# Designing an antibody Fv against a Paenibacillus DUF2573 protein

The target was a DUF2573 domain-containing protein from Paenibacillus.

Target sequence: MTDNLSASFDALLEKYADLLTGHTDTATVEKVKMWALYNHMHKTMPNLTRHWNNANPEGKAAVRALFEEIKQMNEAHRANEGDEQ

Starting Fv: VH: QVQLVQSGGEVKKPGASVKVSCKASGYDIDKHVTSWVRQAPGQGLEWMGWIRDGWMMEKYAQKVQGRVSMTIDTHTSTANMELRSLRSDDTAVYYCAKIPEELLDGDDDNEEFVWGQGTTVTVSS VL: DVVMTQSPLSLPVTLGQPASISCRSSQSLLDDDGDIFLSWFQQRPGQSPRRLIYKGSNRDSGVPDRFSGSGSGTDFTLKISRVEAEDVGVYYCMQSMDLLFTFGGGTKVEIK

In silico complex, binder last:
Amino acid sequence: MTDNLSASFDALLEKYADLLTGHTDTATVEKVKMWALYNHMHKTMPNLTRHWNNANPEGKAAVRALFEEIKQMNEAHRANEGDEQ
Amino acid sequence: QVQLVQSGGEVKKPGASVKVSCKASGYDIDKHVTSWVRQAPGQGLEWMGWIRDGWMMEKYAQKVQGRVSMTIDTHTSTANMELRSLRSDDTAVYYCAKIPEELLDGDDDNEEFVWGQGTTVTVSS
Amino acid sequence: DVVMTQSPLSLPVTLGQPASISCRSSQSLLDDDGDIFLSWFQQRPGQSPRRLIYKGSNRDSGVPDRFSGSGSGTDFTLKISRVEAEDVGVYYCMQSMDLLFTFGGGTKVEIK
């Protein structure tokens, strides 16, 4: 990856996190990336994520908590934008 | 007691859409996986997809991908499945189900597999 | 997609006799941790399906011990040690190794 692609993609990720959660801070963007990547890995290679979960029960719990956090931010964001129009 | 009660049967024309509702009671629908399965007359079971709304995660069978939407309304404790651009081969009984997370992640949790009563959708010209 | 093939399609049995249903998958349902991603379902006439067996051999709650599941890899068997009248219906295997879950074509059990 070139540095130009990397910077352009980081801007895309910030916009994605903004549309999804209403937040663009670095910590939230990283959480959104982890959520999106885990979802993709689990749906396409479930044996990988299942094995990881079995080997990493604390990691599994942390991922589940992260997913709930992303869901809560998404719901709050939608309520502010227009689910109530 | 865990229960799933589905909306009534529907008759539709090709090209229309249908929404089948599934009211959950006895558990928190947002913390569990809901799946949809259909059965054409005289045929076997066909998996349509599942949704884990608390994780914003869902997956649809390829045969219906692009035509199906599965959603959860936590305020009414209701799962909805919408199937668009209906064809005659979409005629089936549609079931919702609360499925064990073990199907997704392989855990040994002994979670109950619970089915709705089924909703007949007939697509005819 | 994982293809699930059941045999026989129809299984007439005599009350009190054993029944055996076969299920074969197009790829292994055994993961690296030793878990088996195969379930068996029963659908009685006019009813919703009911899970009988999960993870290849574990009976679900309330399932009589005359039902047993066995097999690993790609070959699986559901056995009913002594068929009762209430066992009439269609039996389905289902894989969850892939998150696009797929059912076998079903085996209709009838009393002859």
């Amino acid at each position: 990856m070139t540095d130009n692609l990397s910077a352009s993609f980081d801007a895309l990720l910030e916009k994605y996190a903004d549309l999804l959660t209403g937040h663009t801070d670095t910590a939230t963007v990283e959480k959104v990336k982890m959520w999106a990547l885990y979802n993709h890995m689990h749906k396409t290679m479930p044996n990988l994520t299942r094995h990881w979960n079995n080997a990493n029960p604390e990691g599994k719990a942390a991922v589940r908590a992260l997913f709930e956090e992303i869901k809560q931010m998404n719901e709050a964001h939608r309520a502010n934008e227009g689910d109530e129009q | 007691q865990v229960q799933l009660v589905q909306s009534g049967g529907e008759v539709k024309k090709p090209g229309a859409s249908v929404k089948v509702s599934c009211k959950a009671s006895g558990y928190d629908i947002d913390k569990h996986v809901t799946s949809w399965v259909r059965q054409a007359p005289g045929q076997g079971l066909e998996w349509m997809g599942w949704i884990r709304d608390g994780w914003m995660m869902e997956k649809y069978a390829q045969k219906v991908q692009g035509r199906v939407s599965m959603t959860i309304d936590t305020h009414t404790s209701t799962a909805n499945m919408e199937l668009r651009s209906l064809r005659s081969d979409d005629t089936a009984v549609y079931y919702c189900a609360k499925i064990p997370e073990e199907l997704l992640d392989g855990d040994d949790d002994n979670e109950e597999f619970v089915w709705g009563q089924g909703t007949t959708v007939t697509v005819s010209s | 997609d994982v293809v699930m093939t059941q045999s026989p399609l129809s299984l007439p049995v005599t009350l009190g006799q054993p029944a055996s249903i076969s299920c074969r998958s197009s790829q292994s349902l055994l993961d690296d941790d030793g878990d088996i991603f195969l379930s068996w379902f029963q659908q009685r006439p006019g009813q919703s399906p009911r899970r009988l067996i999960y993870k290849g051999s574990n009976r679900d709650s309330g399932v009589p011990d005359r039902f047993s599941g066995s097999g690993s890899g790609t070959d699986f068997t559901l056995k009913i040690s002594r068929v009762e009248a209430e066992d009439v219906g269609v039996y389905y295997c289902m894989q969850s190794m892939d998150l696009l879950f797929t059912f076998g074509g079903g085996t209709k059990v009838e009393i002859k």

The site was a helical surface rich in basic residues, including Lys43, Arg50, Lys60, Arg64 and Lys71, with aromatic surface at Trp35 and Phe67. Below, binder residues carry HC (heavy chain) or LC (light chain), and unprefixed residues belong to the target. Numbering is sequential along each chain. All structures and binding outcomes were computed, and none was checked by experiment.

## The HC CDR2 loop and both CDR3 loops

Candidate 1 put leucine in place of HC Gly54, glutamine in place of HC Trp55 and phenylalanine in place of LC Met97. The glycine had grazed Phe67, Glu68 and Lys71, the tryptophan had contacted Trp35, Arg64 and Phe67, and the methionine had met Asn47 and Arg50. The candidate was predicted to bind better and became the working design. Leucine lay against Arg64, Phe67 and Glu68, glutamine touched Phe67 and hydrogen-bonded to Asn39, and phenylalanine kept methionine's contacts. Added packing and polar pairing probably helped, though no mutation was isolated.

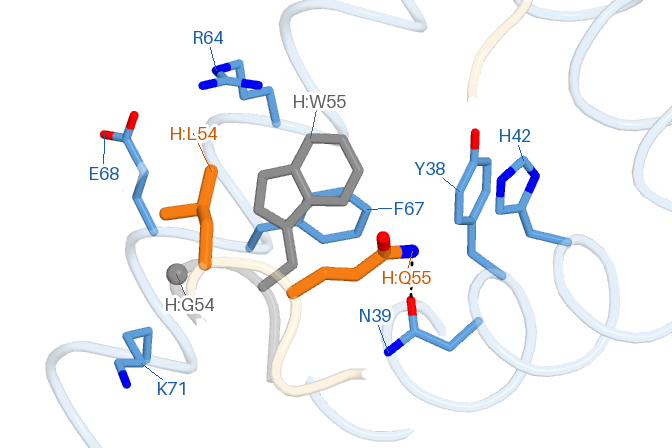
HC Leu54 and HC Gln55 near Asn39, Arg64 and Phe67, with old side chains gray, new ones orange and target residues blue. These views use one predicted model apiece and draw its polar contacts as dashes; the text follows the consensus of the predictions, so the two can differ.

Candidate 2 carried isoleucine in place of HC Asp105, glutamate in place of HC Asp107 and tyrosine in place of LC Phe97. The first had made only faint contacts, the second a salt bridge with Lys60, and the third had met Asn47 and Arg50. Predicted binding was far worse. No reliable pose emerged to explain why.

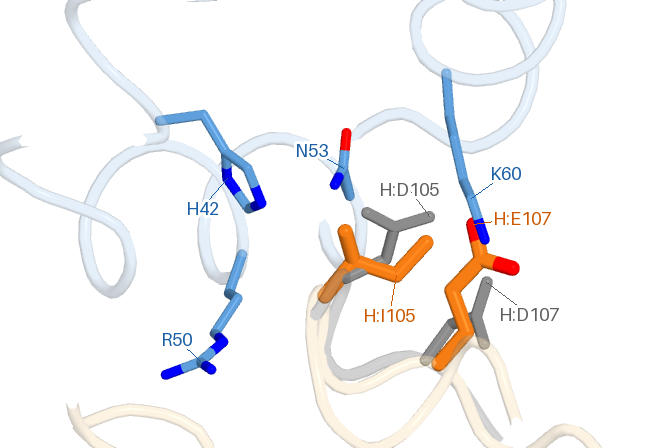
HC Ile105 and HC Glu107 overlaid on the earlier pose, near Asn53 and Lys60.

Candidate 3 had aspartate in place of HC Gly106, which had brushed Arg50, and valine in place of LC Leu99, which had rested on His42 and Pro46. It was predicted to bind far worse. The pose shifted, with aspartate pairing with Arg64 and valine meeting Lys43. The new salt bridge apparently could not offset the rearrangement.

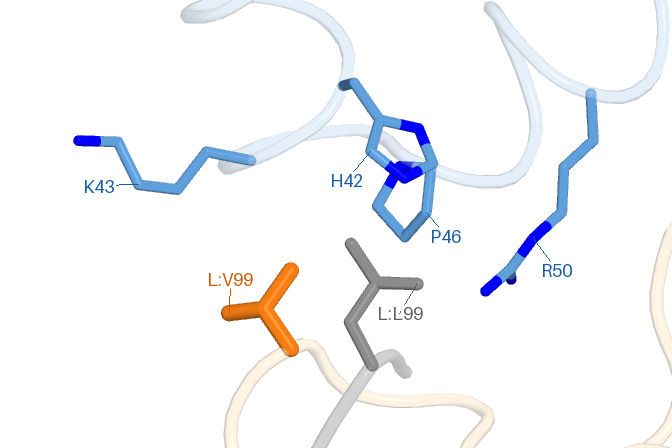
Valine in place of LC Leu99, near His42, Lys43 and Pro46.

## From Lys43 to Asn54

Candidate 4 put tyrosine in place of HC Lys59, which had lain against Lys43 and hydrogen-bonded to its backbone, and glutamate in place of LC Phe37, which had leaned on Arg50. Predicted to bind better, it became the working design. Tyrosine rested against Lys43, while glutamate found no steady partner. Elsewhere, HC Asp107 gained a backbone hydrogen bond to Asn54 and LC Asp32 reached His51. Both mutations made the binder more negative, which may have suited this basic site.

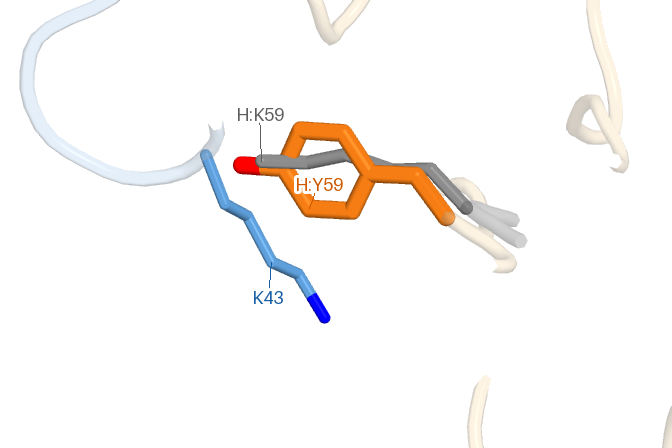
Tyrosine in place of HC Lys59, beside Lys43.

Candidate 5 carried lysine in place of HC Tyr59, phenylalanine in place of LC Asp31 and tyrosine in place of LC Leu99. The old residues had respectively touched Lys43, grazed Asn47, and covered His42 and Pro46. It was predicted to bind worse. Lysine regained its hydrogen bond, phenylalanine spread across Asn47, Arg50 and His51, and tyrosine hydrogen-bonded to His42. However, LC Asp33 lost His51, perhaps displaced by the nearby phenyl ring.

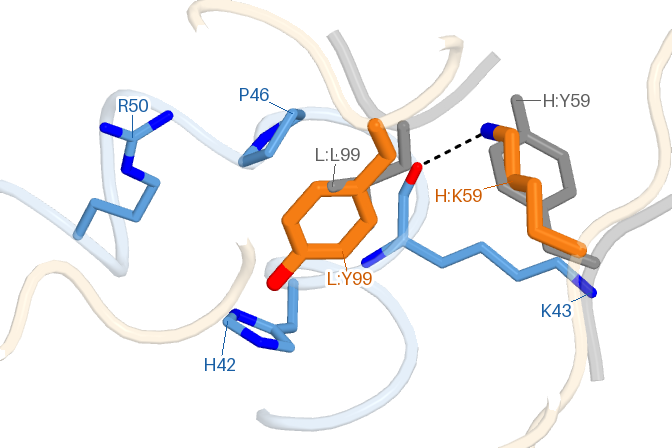
LC Tyr99 and HC Lys59 near His42, Lys43 and Pro46.

Candidate 6 had asparagine in place of HC Gly106, whose backbone had bonded to Asn54, and glutamate in place of LC Asp33, a hydrogen-bond partner of His51 and Asn54. The prediction was for worse binding. Glutamate kept those partners, but asparagine lay against Arg50 and the HC loop lost backbone bonds to Asn53 and Asn54. Glycine may have permitted a better-fitting loop shape.

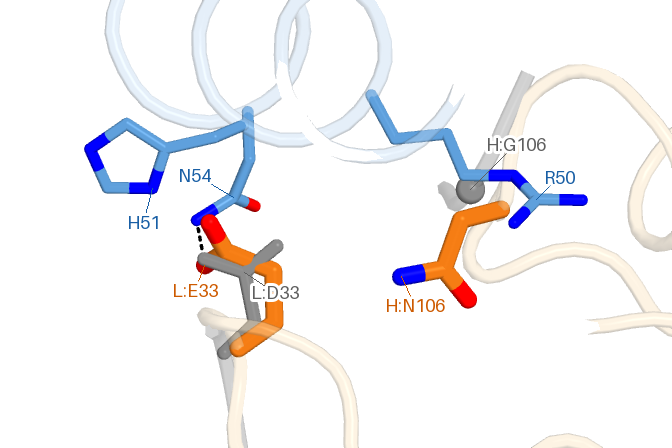
LC Glu33 and HC Asn106 near Arg50, His51 and Asn54.

## The Phe67 patch and the Lys60 edge

Candidate 7 put lysine in place of HC Leu54, which had sat against Arg64, Phe67 and Glu68, and serine in place of LC Asp31, marginally in contact with Asn47. It was predicted to bind worse. Both new residues made only glancing contacts, so the loss of leucine's packing was the likely cost.

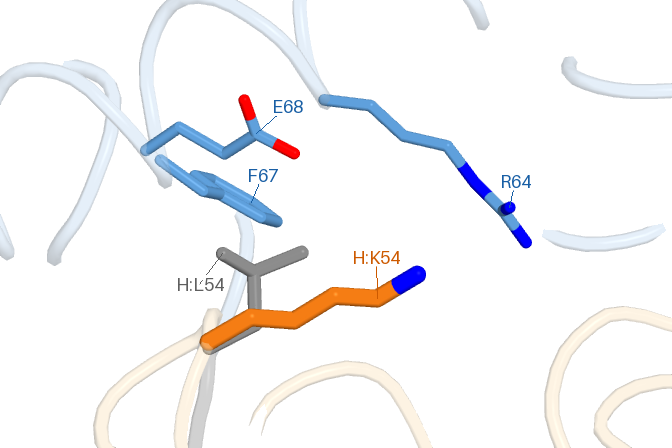
Lysine in place of HC Leu54, near Arg64, Phe67 and Glu68.

Candidate 8 combined phenylalanine in place of HC Leu104, glycine in place of HC Asp105 and asparagine in place of LC Asp31. The leucine had made backbone bonds to His42 and Arg50, and its neighbor one to Asn53, while LC Asp31 had skimmed Asn47. Modelled binding was far worse. Phenylalanine leaned on His42, glycine bonded to Lys60, and asparagine stayed peripheral. HC Asp107 lost its Lys60 salt bridge, suggesting a rearranged loop.

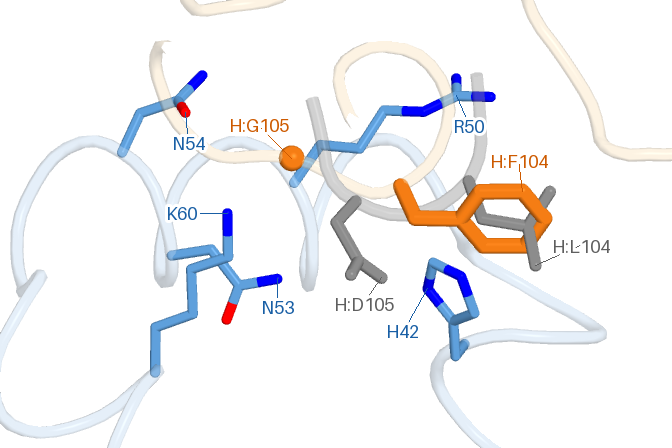
HC Phe104 and HC Gly105 near His42, Arg50 and Lys60.

Candidate 9 had proline in place of HC Tyr59, glycine in place of HC Asp105 and glutamine in place of LC Asp33. Their partners had been Lys43, Asn53, and His51 with Asn54, respectively. It was predicted to bind far worse and could not be placed with confidence. Proline or glycine might have disturbed the backbone.

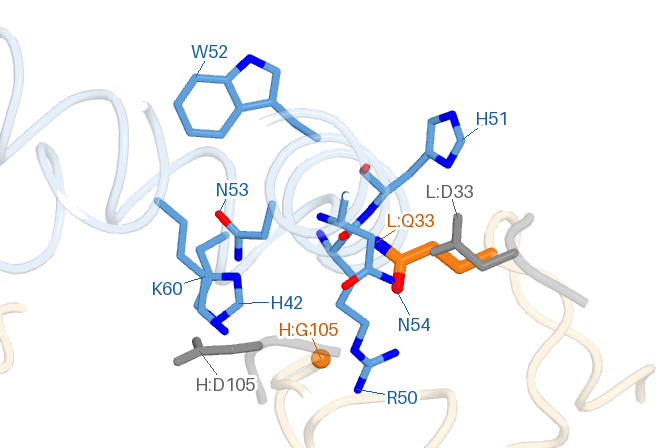
LC Gln33 and HC Gly105 overlaid on the earlier pose, near His51, Asn53 and Asn54.

## Around Trp35, Asn39 and Lys43

Candidate 10 put tyrosine in place of HC Met57, which had spanned Asn39 and Lys43, and aspartate in place of LC Ser96, backbone-bonded to Arg50. Far worse binding was predicted. Aspartate kept that bond, but tyrosine retained only Lys43, and HC Gln55 lost a hydrogen bond to Asn39. A rigid ring may have fitted less well than flexible methionine.

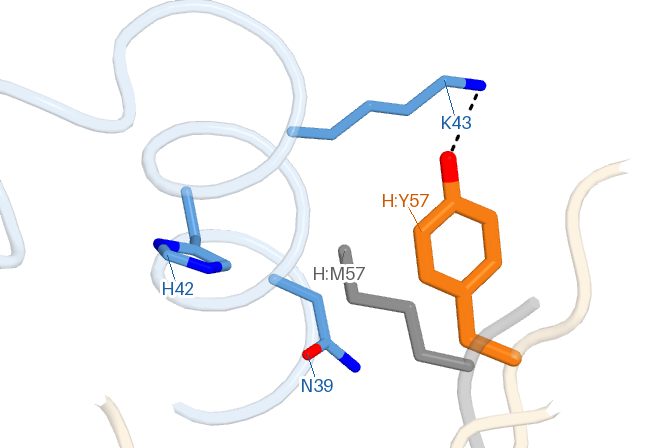
Tyrosine in place of HC Met57, near Asn39, His42 and Lys43.

Candidate 11 carried aspartate in place of HC Met56, asparagine in place of HC Gly106 and proline in place of LC Phe97. Methionine had nestled against Trp35, Lys71 and Asn74, glycine had bonded to Asn54, and phenylalanine had met Asn47 and Arg50. It was predicted to bind far worse, with no dependable pose. Burying a charge beside Trp35 was one possible cause.

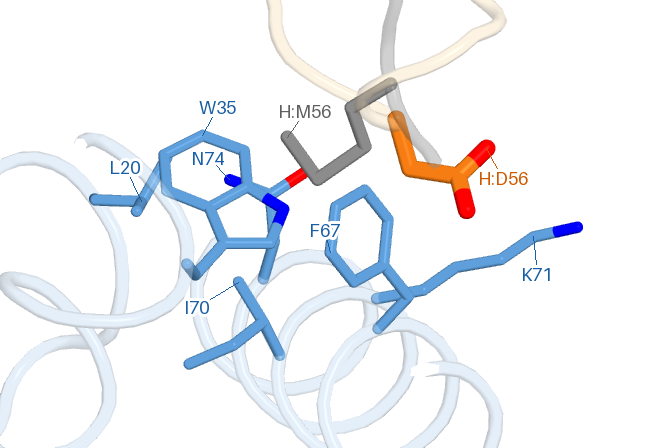
Aspartate in place of HC Met56, near Leu20, Trp35 and Ile70.

Candidate 12 had leucine in place of HC Tyr59 and arginine in place of HC Asp105, which had contacted Lys43 and Asn53 respectively. Computed binding was far worse. The pose was uncertain, so repulsion between arginine and the basic site remained a guess.

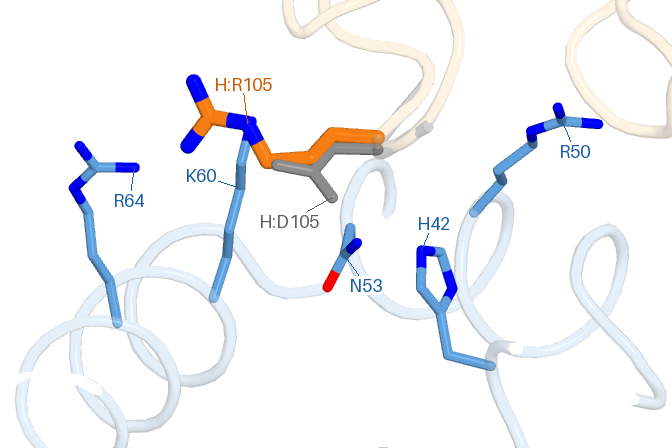
HC Arg105 overlaid on the earlier pose, near Arg50, Lys60 and Arg64.

Candidate 13 put glutamine in place of both HC Met56 and HC Met57, which together had covered Trp35, Asn39, Lys43, Lys71 and Asn74. It was predicted to bind far worse. HC Gln56 scarcely reached Trp35 and Asn74, while HC Gln57 bonded to the Asn39 backbone and HC Gln55 lost contacts there. Similar length apparently could not substitute for methionine's nonpolar character.

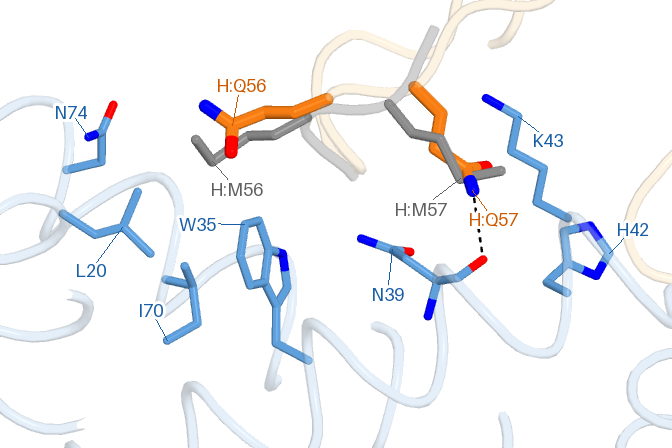
HC Gln56 and HC Gln57 near Trp35, Asn39 and Lys43.

Candidate 14 carried aspartate in place of HC Met57, which had touched Asn39 and Lys43, and serine in place of HC Asp107, partner to Asn54 and Lys60. The prediction was far worse binding. Aspartate formed a salt bridge with Lys43, but the Lys60 bridge disappeared along with packing at Asn39, probably a poor exchange.

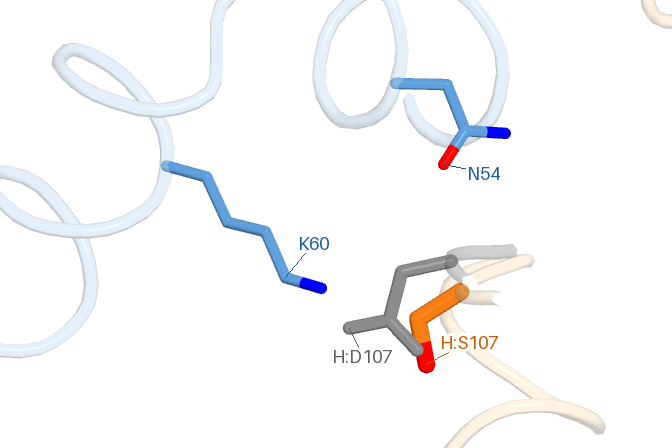
Serine in place of HC Asp107, near Asn54 and Lys60.

## Around Asn53, Arg64 and Lys71

Candidate 15 had alanine in place of HC Asp105, backbone-bonded to Asn53, and glycine in place of LC Asp32, which had rested on His51. It was predicted to bind far worse. Alanine kept the bond, whereas glycine lost His51. Removing two acids may have weakened longer-range attraction to the site.

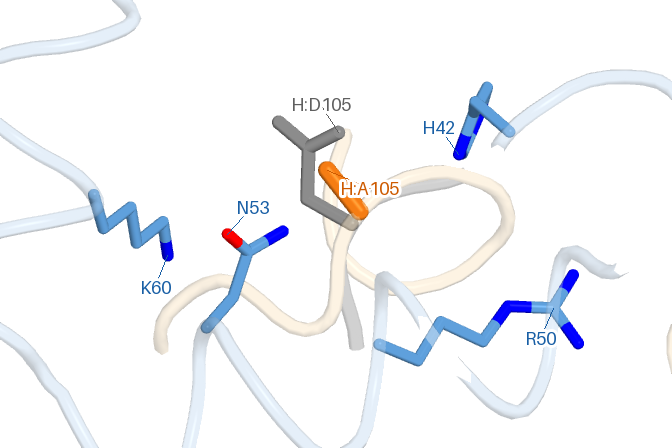
Alanine in place of HC Asp105, near Arg50, Asn53 and Lys60.

Candidate 16 combined tyrosine in place of HC Asp53, aspartate in place of HC Tyr59 and phenylalanine in place of LC Asp98. The first had paired with Lys71 close to the like-charged Glu75, the second had touched Lys43, and the third had grazed Pro46 and Arg50. Predicted binding was worse. Tyrosine lay on Lys71 and hydrogen-bonded to Glu75, aspartate met Lys43, and phenylalanine met Pro46. Losing the Lys71 salt bridge and an Asn39 hydrogen bond may have outweighed these contacts.

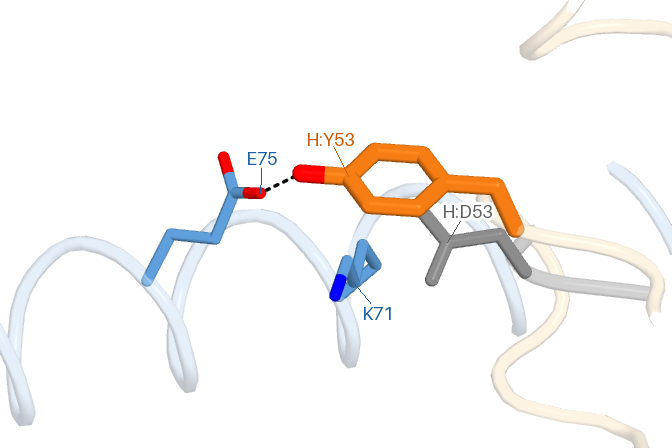
Tyrosine in place of HC Asp53, near Lys71 and Glu75.

Candidate 17 put serine in place of HC Lys31, backbone-bonded to Arg64, and glutamate in place of HC Tyr59, which had lain against Lys43. It was predicted to bind far worse. Serine bonded to Arg50 and Asn53, suggesting that the binder had moved, and glutamate held no lasting contact. Extra negative charge alone seemed insufficient.

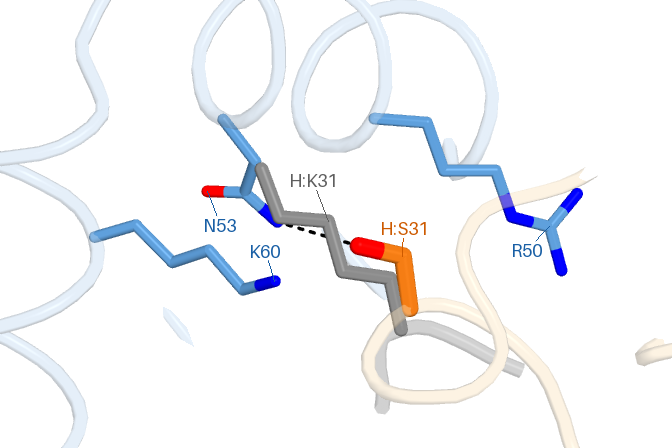
Serine in place of HC Lys31 near Arg50 and Asn53, with the old binder overlaid on the new pose.

Candidate 18 had isoleucine in place of HC Leu54, which had contacted Arg64, Phe67 and Glu68, and serine in place of LC Asp31, which had brushed Asn47. It was predicted to bind about as well, and the working design stayed. Isoleucine retained only Glu68, and serine remained peripheral. Candidate 7 differed from this one only by its lysine, suggesting that HC position 54 preferred a nonpolar side chain.

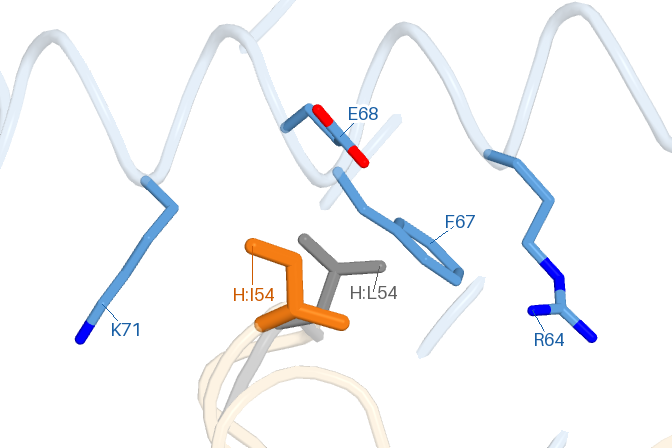
Isoleucine in place of HC Leu54, near Arg64, Phe67 and Glu68.

## The whole interface

Candidate 4 was the best design, with a confidently modelled interface and better predicted binding than the start. It carried HC Leu54, HC Gln55, HC Tyr59, LC Glu37 and LC Phe97.

Final Fv: VH: QVQLVQSGGEVKKPGASVKVSCKASGYDIDKHVTSWVRQAPGQGLEWMGWIRDLQMMEYYAQKVQGRVSMTIDTHTSTANMELRSLRSDDTAVYYCAKIPEELLDGDDDNEEFVWGQGTTVTVSS VL: DVVMTQSPLSLPVTLGQPASISCRSSQSLLDDDGDIELSWFQQRPGQSPRRLIYKGSNRDSGVPDRFSGSGSGTDFTLKISRVEAEDVGVYYCMQSFDLLFTFGGGTKVEIK

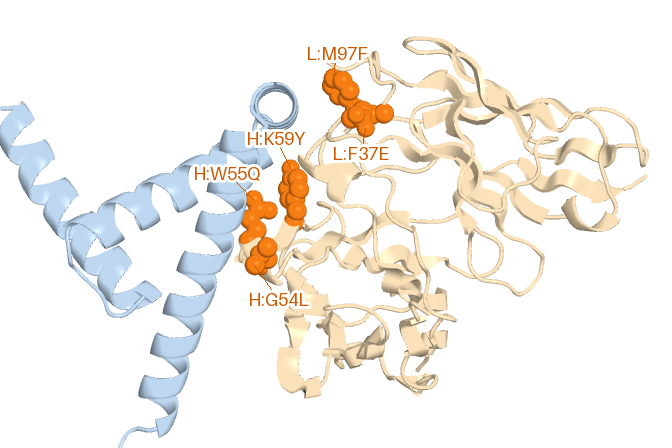
The final complex, with the target pale blue, the binder pale orange and side chains that differ from the start as orange spheres.

The predictions favored nonpolar packing from HC CDR2: leucine or isoleucine at HC 54, and methionines at HC 56 and HC 57 against Trp35, Asn39 and Lys43. Beside these, HC Gln55 supplied an amide for Asn39 and HC Tyr59 a ring for Lys43. Acids at HC 53 and HC 107 paired with Lys71 and Lys60, and the HC CDR3 backbone, including HC Gly106, bonded to His42, Arg50, Asn53 and Asn54. LC Asp33 hydrogen-bonded to His51 and Asn54, while nonpolar LC Phe97 and LC Leu99 covered Asn47, His42 and Pro46.

The predictions disfavored polar replacements for the methionines, lysine at HC 54, larger residues at HC 106 and every candidate that replaced HC Asp105, although combined mutations left most individual effects uncertain. Overall, they favored preserving packing and loop shape over trading either for a new salt bridge.